Reshaping an antibody against a TonB C-terminal domain

A lysine stood out at this site, sitting on a strand of the target and met by three acidic side chains of the starting antibody. The target was a TonB C-terminal domain-containing protein from Flavobacterium, and the binder was an antibody Fv. Every structure and effect on binding here was a computational call, based on how a prediction model judged the interface, and none was measured.

Target sequence: MKIIYTVLFCCVTLFVKAQETNQPTEIIESTYSLASLEEKPEFPGGISEFYKYIGQNFKAPKDKKFPGGRVIVSFVIEKDGSVTEVKILKDCGFGTAEEAKRVLLNCPKWKPATQKNVPVRCQFGLPIALAAN

Starting design: VH: QVQLVESGGGLVQPGRSLRLSCAASGFTLGIHVMHWVRQVPGKGLEWVSGILQIRNKKVYADFVKGRFTIARDNAKNSLFLQMNSLRAEDTALYYCAKDPDFGYQFHYAMDVWGQGTTVTVSS VL: AIQMTQSPSSLSASVGDRVTITCRTSQTIKDDLNWYQQKPGKAPKLLIYDSKNLQSGVPSRFSGSGYGTDFTLTISSLQPEDFATYFCQQEKDVSLAFGQGTKVEIK

Backbone model:
Amino acid sequence: MKIIYTVLFCCVTLFVKAQETNQPTEIIESTYSLASLEEKPEFPGGISEFYKYIGQNFKAPKDKKFPGGRVIVSFVIEKDGSVTEVKILKDCGFGTAEEAKRVLLNCPKWKPATQKNVPVRCQFGLPIALAAN
Amino acid sequence: QVQLVESGGGLVQPGRSLRLSCAASGFTLGIHVMHWVRQVPGKGLEWVSGILQIRNKKVYADFVKGRFTIARDNAKNSLFLQMNSLRAEDTALYYCAKDPDFGYQFHYAMDVWGQGTTVTVSS
Amino acid sequence: AIQMTQSPSSLSASVGDRVTITCRTSQTIKDDLNWYQQKPGKAPKLLIYDSKNLQSGVPSRFSGSGYGTDFTLTISSLQPEDFATYFCQQEKDVSLAFGQGTKVEIK
């Protein structure tokens, strides 16, 4: 009697504690600034190859009225090296912001940033200077 | 240590040519937007020319179009300004300047300047 | 091209004074305006970018404001090292333009 009661009480107590555990806390992934990183992200072949990729794939406006300008883009390089969360910080019109998004969302995967040898998400800023037609 | 050093200035007669050089150290010049800016002594700054990252596109102020050519040589980590058909009004101190590093600064401004090289065009 | 007009062309001030310099543009440039300081015999130095953002290593007595066509550089308490010429510069397009400069002198 006494032994059976003690065993049942321990099982109920463990079961109740397990059920009182809250559901998993949603993990919000941190995004590192480039300046805070031990190992920065790298485009395959380096940053010069990234600008070459942009030059080969960016369709400049054909409108003769395009005065040129600067598009400033922010994006995230994910832990797997993919580019996401493309935001236009400065737009010079003529469809250049939309074209910048298209080119960046389709770029090859980067070597991701690491912090203490762990891949992390990294925010990256890219100024794109475009000449007038 | 990021540095720009201009050279090639001097005294020349109107109608002659000069080639200015700008040697970069501490960074890779070929992946930045680079500029030439001039200043008449005691006067304001005047943008002359730029070379962009995308396709090395070259841009010029109207007052130098057809006379000046900007170029760079990545093997020498150097920027150049070929100045032809020089005029007295081209007399100035010529600076080269660099736009900010990409990646963590989200602005355009000339954050690194050389000390300049003087061009005097006079008979 | 975008025309840049600074005011005043020069001013005289004492150490500790509050100094205000303005820059006006011929068309809207939103916040795409930079400020440079140039001391005699030296290259220009970037102070303020995008109208109001302080460049790294620049003292907090410098501040910038403005949007559209009217911009202001303020030095809250002028120091001896602040006697220089100040230039505004638009960054809206790759064909850059500078203001004519404002010389700040000791008086």

Binder residues carry H: for the heavy chain or L: for the light, numbered sequentially along each, and target residues have no prefix. The lysine was Lys90, paired with L:Asp32, L:Asp50 and L:Glu91. The heavy chain covered a helical patch around Ile47 and Tyr51 and the strand running from Gln123 to Leu130.

In round one, H:Leu52 to Val, H:Phe106 to Trp and H:His107 to Phe were together likely to be very detrimental to binding, relative to the start. H:Leu52 in CDR-H2 had rested on Ala129, Leu130 and Ala131. In CDR-H3, H:Phe106 had lain against Ile72, Leu89 and Gly125, while H:His107 grazed Ile72. The variant could not be placed reliably, so no single swap could be blamed.

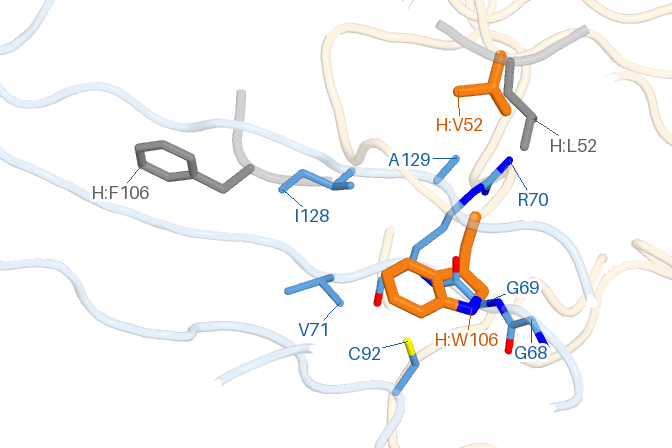
H:Phe106 to Trp and H:Leu52 to Val, laid onto the earlier pose near Arg70, Val71 and Ala129, with old side chains gray, new ones orange and target residues blue. The close-ups each come from a single predicted structure, whose polar contacts are dashed; the text counts only contacts that most of the models share.

Given H:Phe102 to Ala in round two, the model expected improved binding. This CDR-H3 ring had touched Ile47, Tyr51 and Phe124, and alanine kept only Tyr51. However, H:Phe106 gained Gln123 and H:Tyr108 gained Ala129, suggesting that removing bulk let the loop settle better along the strand. This became the running best.

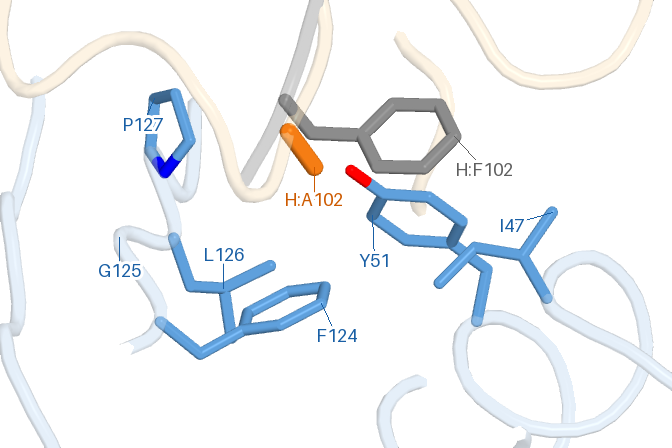
H:Phe102 to Ala near Ile47, Tyr51 and Phe124.

Following H:Phe106 to Val in round three, the binder was predicted to bind more weakly. The ring had by now spanned Leu89, Gln123, Phe124 and Gly125, whereas valine reached only Ile72 and Gly125. With nothing else swapped, the smaller footprint may have mattered, although H:Ile54 picked up Ile128. Phenylalanine stayed.

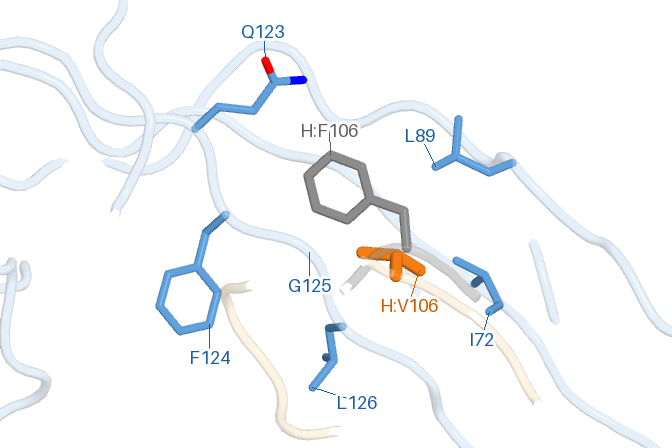
H:Phe106 to Val near Ile72, Leu89 and Gly125.

When round four introduced H:Ile31 to Met, the computed verdict was impairment. In CDR-H1, isoleucine had fitted against Ile47, Ser48 and Tyr51, but methionine held only Ser48. A flexible, unbranched chain probably suited this helix face less than one that branches close to the backbone.

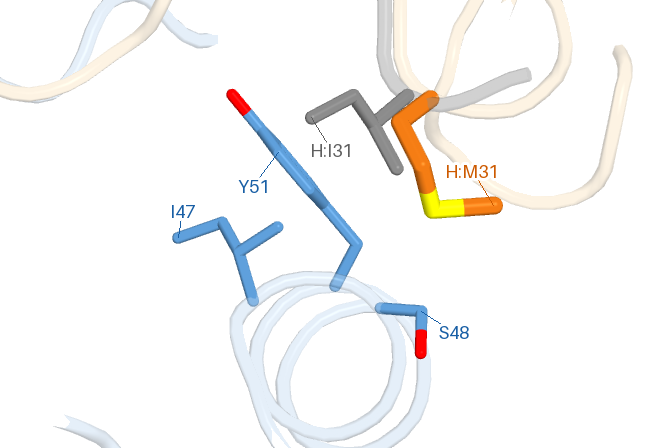
H:Ile31 to Met beside Ile47, Ser48 and Tyr51.

Compared with the running best, round five's binder, carrying H:Ile31 to Leu and H:Ile54 to Val, showed a large loss of predicted affinity. Leucine kept Ser48 and Tyr51 but, like methionine, missed Ile47. In CDR-H2, the shorter valine left Tyr51 and the target's Ile54, merely brushing Gly55, Ile128 and Ala129. Either loss of hydrophobic contact could have contributed.

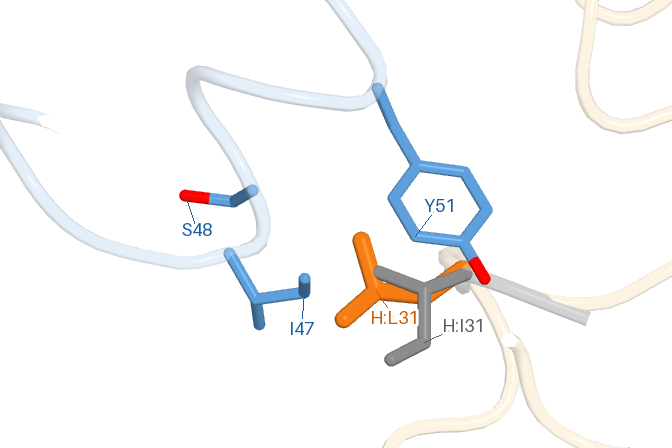
H:Ile31 to Leu beside Ile47, Ser48 and Tyr51.

In round six, H:Gly103 to Leu was likely to be detrimental to binding. This CDR-H3 glycine had made a backbone-to-backbone hydrogen bond with Gly125. Leucine found Ile47 and Phe124, but that bond disappeared and H:Phe106 lost Gln123. Close backbone pairing apparently counted for more than added hydrophobic surface.

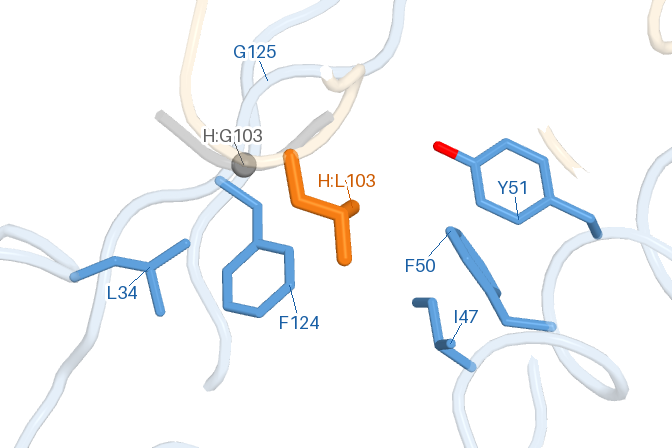
H:Gly103 to Leu near Ile47, Phe124 and Gly125.

Given L:Leu96 to Lys in round seven, the model expected essentially unaltered binding. The CDR-L3 leucine had only skimmed Arg70, and lysine put a positive charge near that positive side chain. Perhaps it was flexible enough to soften the repulsion. The swap was not kept.

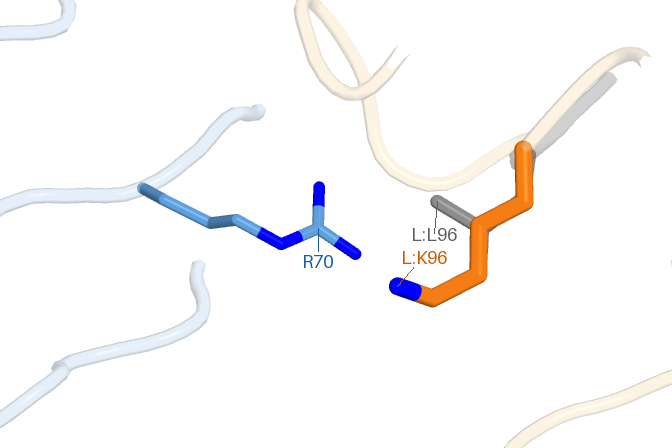
L:Leu96 to Lys near Arg70.

Following H:Ile54 to Arg and H:His107 to Phe in round eight, predicted binding was much weaker, and no dependable pose emerged. Arginine put a charge where isoleucine had met Tyr51 and the target's Ile54, plausibly a poor match. Yet phenylalanine, replacing a histidine that just reached Ile72 and Pro127, had also featured in round one, so the cause remained open.

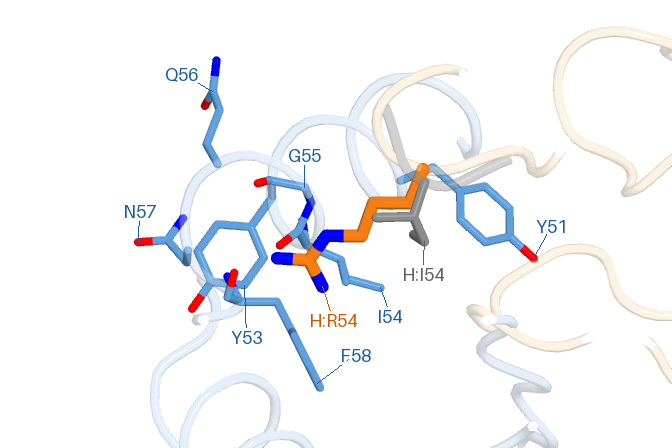
H:Ile54 to Arg, laid onto the earlier pose near the target's Tyr51, Ile54 and Gly55.

When round nine introduced L:Asp32 to Gly, the computed verdict was impairment. The CDR-L1 aspartate had leaned on Lys90 and formed a salt bridge with it, which glycine could not do. L:Asp93 also lost a backbone hydrogen bond to Arg70. A new salt bridge from H:Asp99 to Arg70 apparently did not make up the difference.

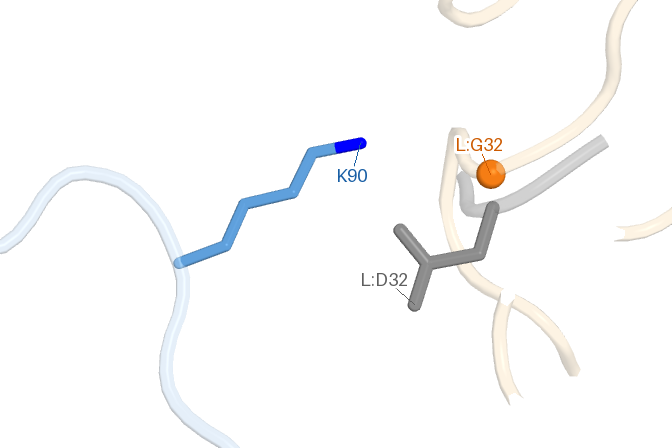
L:Asp32 to Gly beside Lys90.

Against the running best, round ten's binder, carrying H:Phe106 to Thr and H:Tyr108 to Trp, showed about the same predicted affinity. Threonine retained only Leu89, while tryptophan, further along CDR-H3, kept Arg70 and Ala129 but lost Pro127. L:Val94 gained Gly69. The contacts did not explain why this was tolerated when valine at H:106 was not. Neither swap was kept.

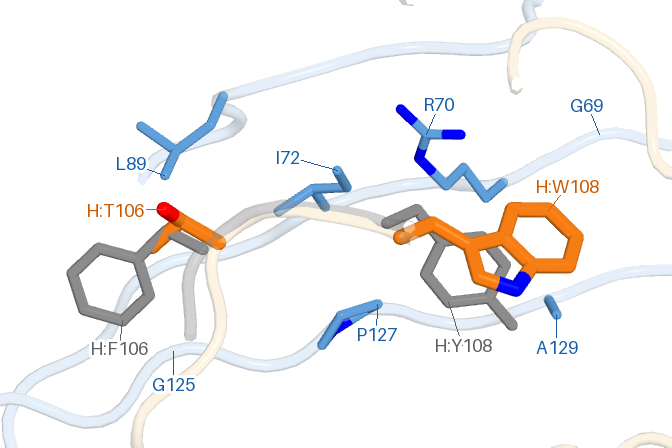
H:Tyr108 to Trp and H:Phe106 to Thr near Arg70, Leu89, Pro127 and Ala129.

In round eleven, L:Lys92 to His was likely to be neutral for binding. The CDR-L3 lysine had brushed Gly69 and Arg70, and histidine brushed only Arg70. This peripheral side chain seemed to contribute little, and the running best stood.

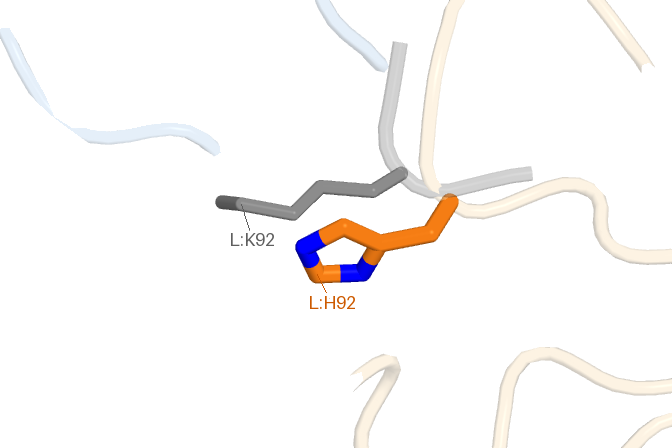
L:Lys92 to His, with no target residue close enough to be drawn.

Given H:Ile54 to Asn, H:Arg55 to Lys and L:Asp50 to Thr in round twelve, the model expected greatly diminished binding. The swaps disturbed the hydrophobic contact at H:54, the arginine's hydrogen bonds to the backbone of Gly55 and Phe58, and CDR-L2's salt bridge with Lys90. Lysine keeps arginine's charge but offers fewer hydrogen-bonding options. With no trustworthy pose, the effects could not be separated.

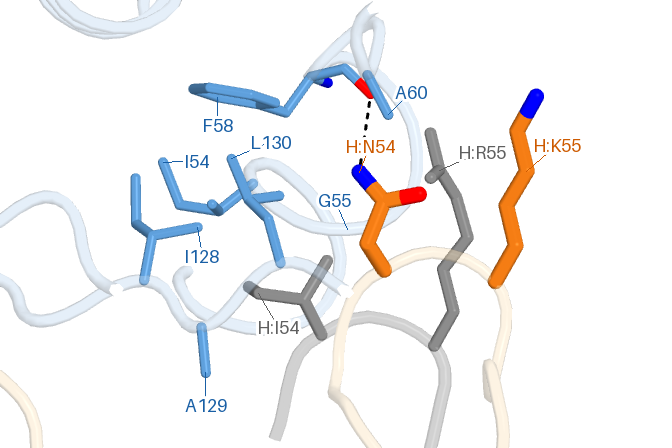
H:Ile54 to Asn and H:Arg55 to Lys near the target's Ile54, Gly55 and Phe58.

Following H:Phe106 to Ser, H:Tyr108 to Arg and L:Val94 to Leu in round thirteen, the binder was predicted to bind about as strongly as before. Serine traded the ring's contacts for a hydrogen bond to the Leu126 backbone. Arginine left Pro127 and Ala129 for Arg70, Ile72 and the like-charged Lys90, making a backbone hydrogen bond with Arg70. In CDR-L3, leucine turned glancing contacts with Gly69 and Arg70 into firm ones, and L:Glu91 formed a salt bridge with Arg70. Gains and losses may have cancelled, and nothing was carried forward.

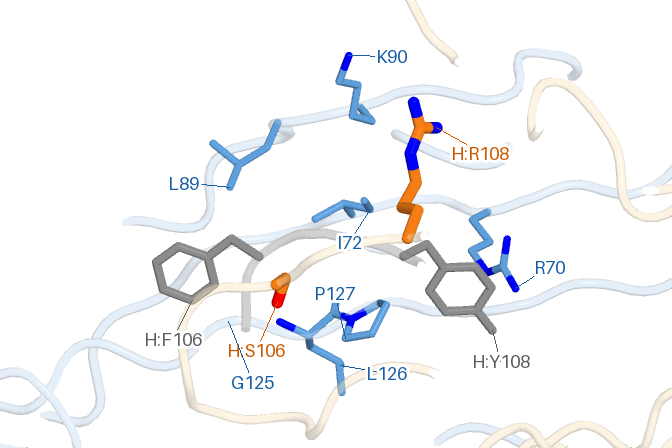
H:Tyr108 to Arg and H:Phe106 to Ser near Arg70, Ile72, Lys90 and Leu126.

When round fourteen introduced H:Leu52 to Trp, the computed verdict was impairment. Leucine had covered Ala129 through Ala131, but tryptophan touched only Ala129. H:Tyr108 lost Ala129, and both L:Glu91 and L:Asp93 lost backbone hydrogen bonds to Arg70. The large ring probably fitted poorly and shifted its neighbours.

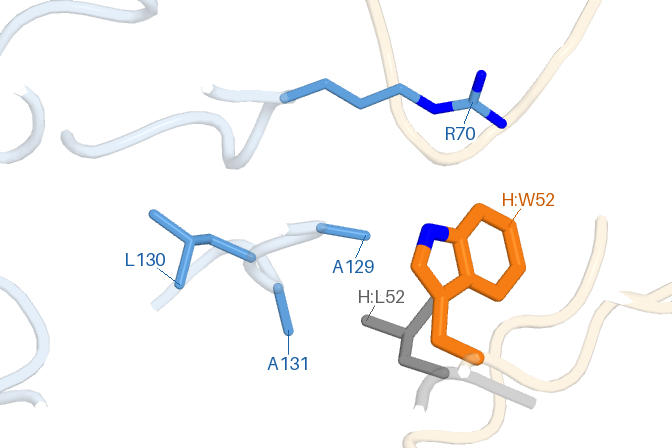
H:Leu52 to Trp near Arg70, Ala129, Leu130 and Ala131.

Compared with the running best, round fifteen's binder, carrying H:Ile31 to Thr and H:Phe106 to His, showed a gain in predicted affinity. Threonine, branched like isoleucine, kept Ile47 and Ser48 while giving up Tyr51. Histidine only grazed Ile72 and Leu89. These sparser contacts did not explain the gain, and neither swap was tested alone. Both entered the running best.

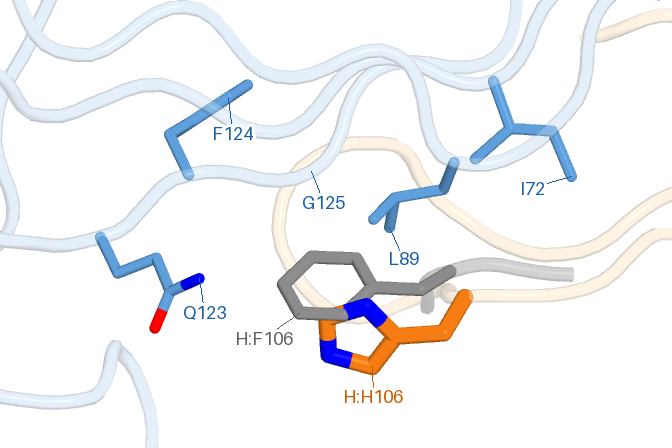
H:Phe106 to His near Ile72, Leu89 and Gly125.

In round sixteen, H:Tyr104 to Glu, H:Ala109 to Gly and L:Asp93 to Thr were together likely to be beneficial for binding. In CDR-H3, glutamate lay against Leu34 and Ala35 just as tyrosine had, and H:109 made no lasting target contact in either form. In CDR-L3, the aspartate had by then only skimmed Pro67 through Arg70, whereas threonine made a backbone hydrogen bond to Arg70, and L:Glu91 settled against that arginine. A firmer hold there may have helped, though no swap was isolated. All three were kept.

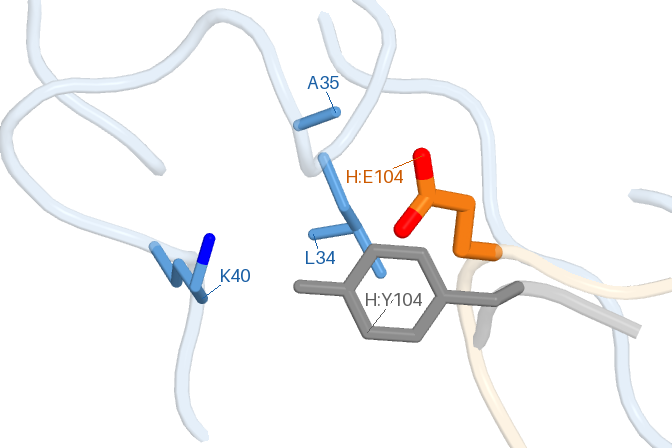
H:Tyr104 to Glu near Leu34, Ala35 and Lys40.

That design was the overall best, combining the swaps of rounds two, fifteen and sixteen. Its modelled interface was confident, and its predicted binding was far better than the start's.

Final design: VH: QVQLVESGGGLVQPGRSLRLSCAASGFTLGTHVMHWVRQVPGKGLEWVSGILQIRNKKVYADFVKGRFTIARDNAKNSLFLQMNSLRAEDTALYYCAKDPDAGEQHHYGMDVWGQGTTVTVSS VL: AIQMTQSPSSLSASVGDRVTITCRTSQTIKDDLNWYQQKPGKAPKLLIYDSKNLQSGVPSRFSGSGYGTDFTLTISSLQPEDFATYFCQQEKTVSLAFGQGTKVEIK

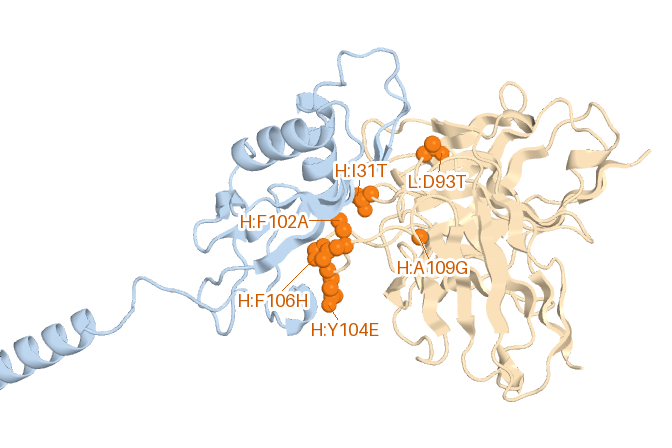
The whole final complex, with the target pale blue, the binder pale orange and side chains that differ from the start as orange spheres.

For this target, the predictions favored a close fit along the strand, with a small residue at H:102, glycine at H:103 to pair with Gly125, and leucine at H:52 over Ala129 to Ala131. At the helical patch they favored a side chain at H:31 that branches early and reaches Ile47. They also supported retaining H:Gln53 and H:Arg55 for hydrogen bonds and H:Ile54 for hydrophobic contact, although H:53 was never varied and the other two changed only in combinations. The best design placed histidine at H:106 against Leu89 and tyrosine at H:108 across Arg70, Ile72 and Pro127, but both positions tolerated some paired alternatives.

On the light chain, the predictions favored acidic partners for Lys90, most clearly L:Asp32, and backbone hydrogen bonds from CDR-L3 to Arg70. They argued against bulk at H:52, H:102 or H:103, methionine at H:31, valine alone at H:106, and stripping Lys90 of its salt bridges.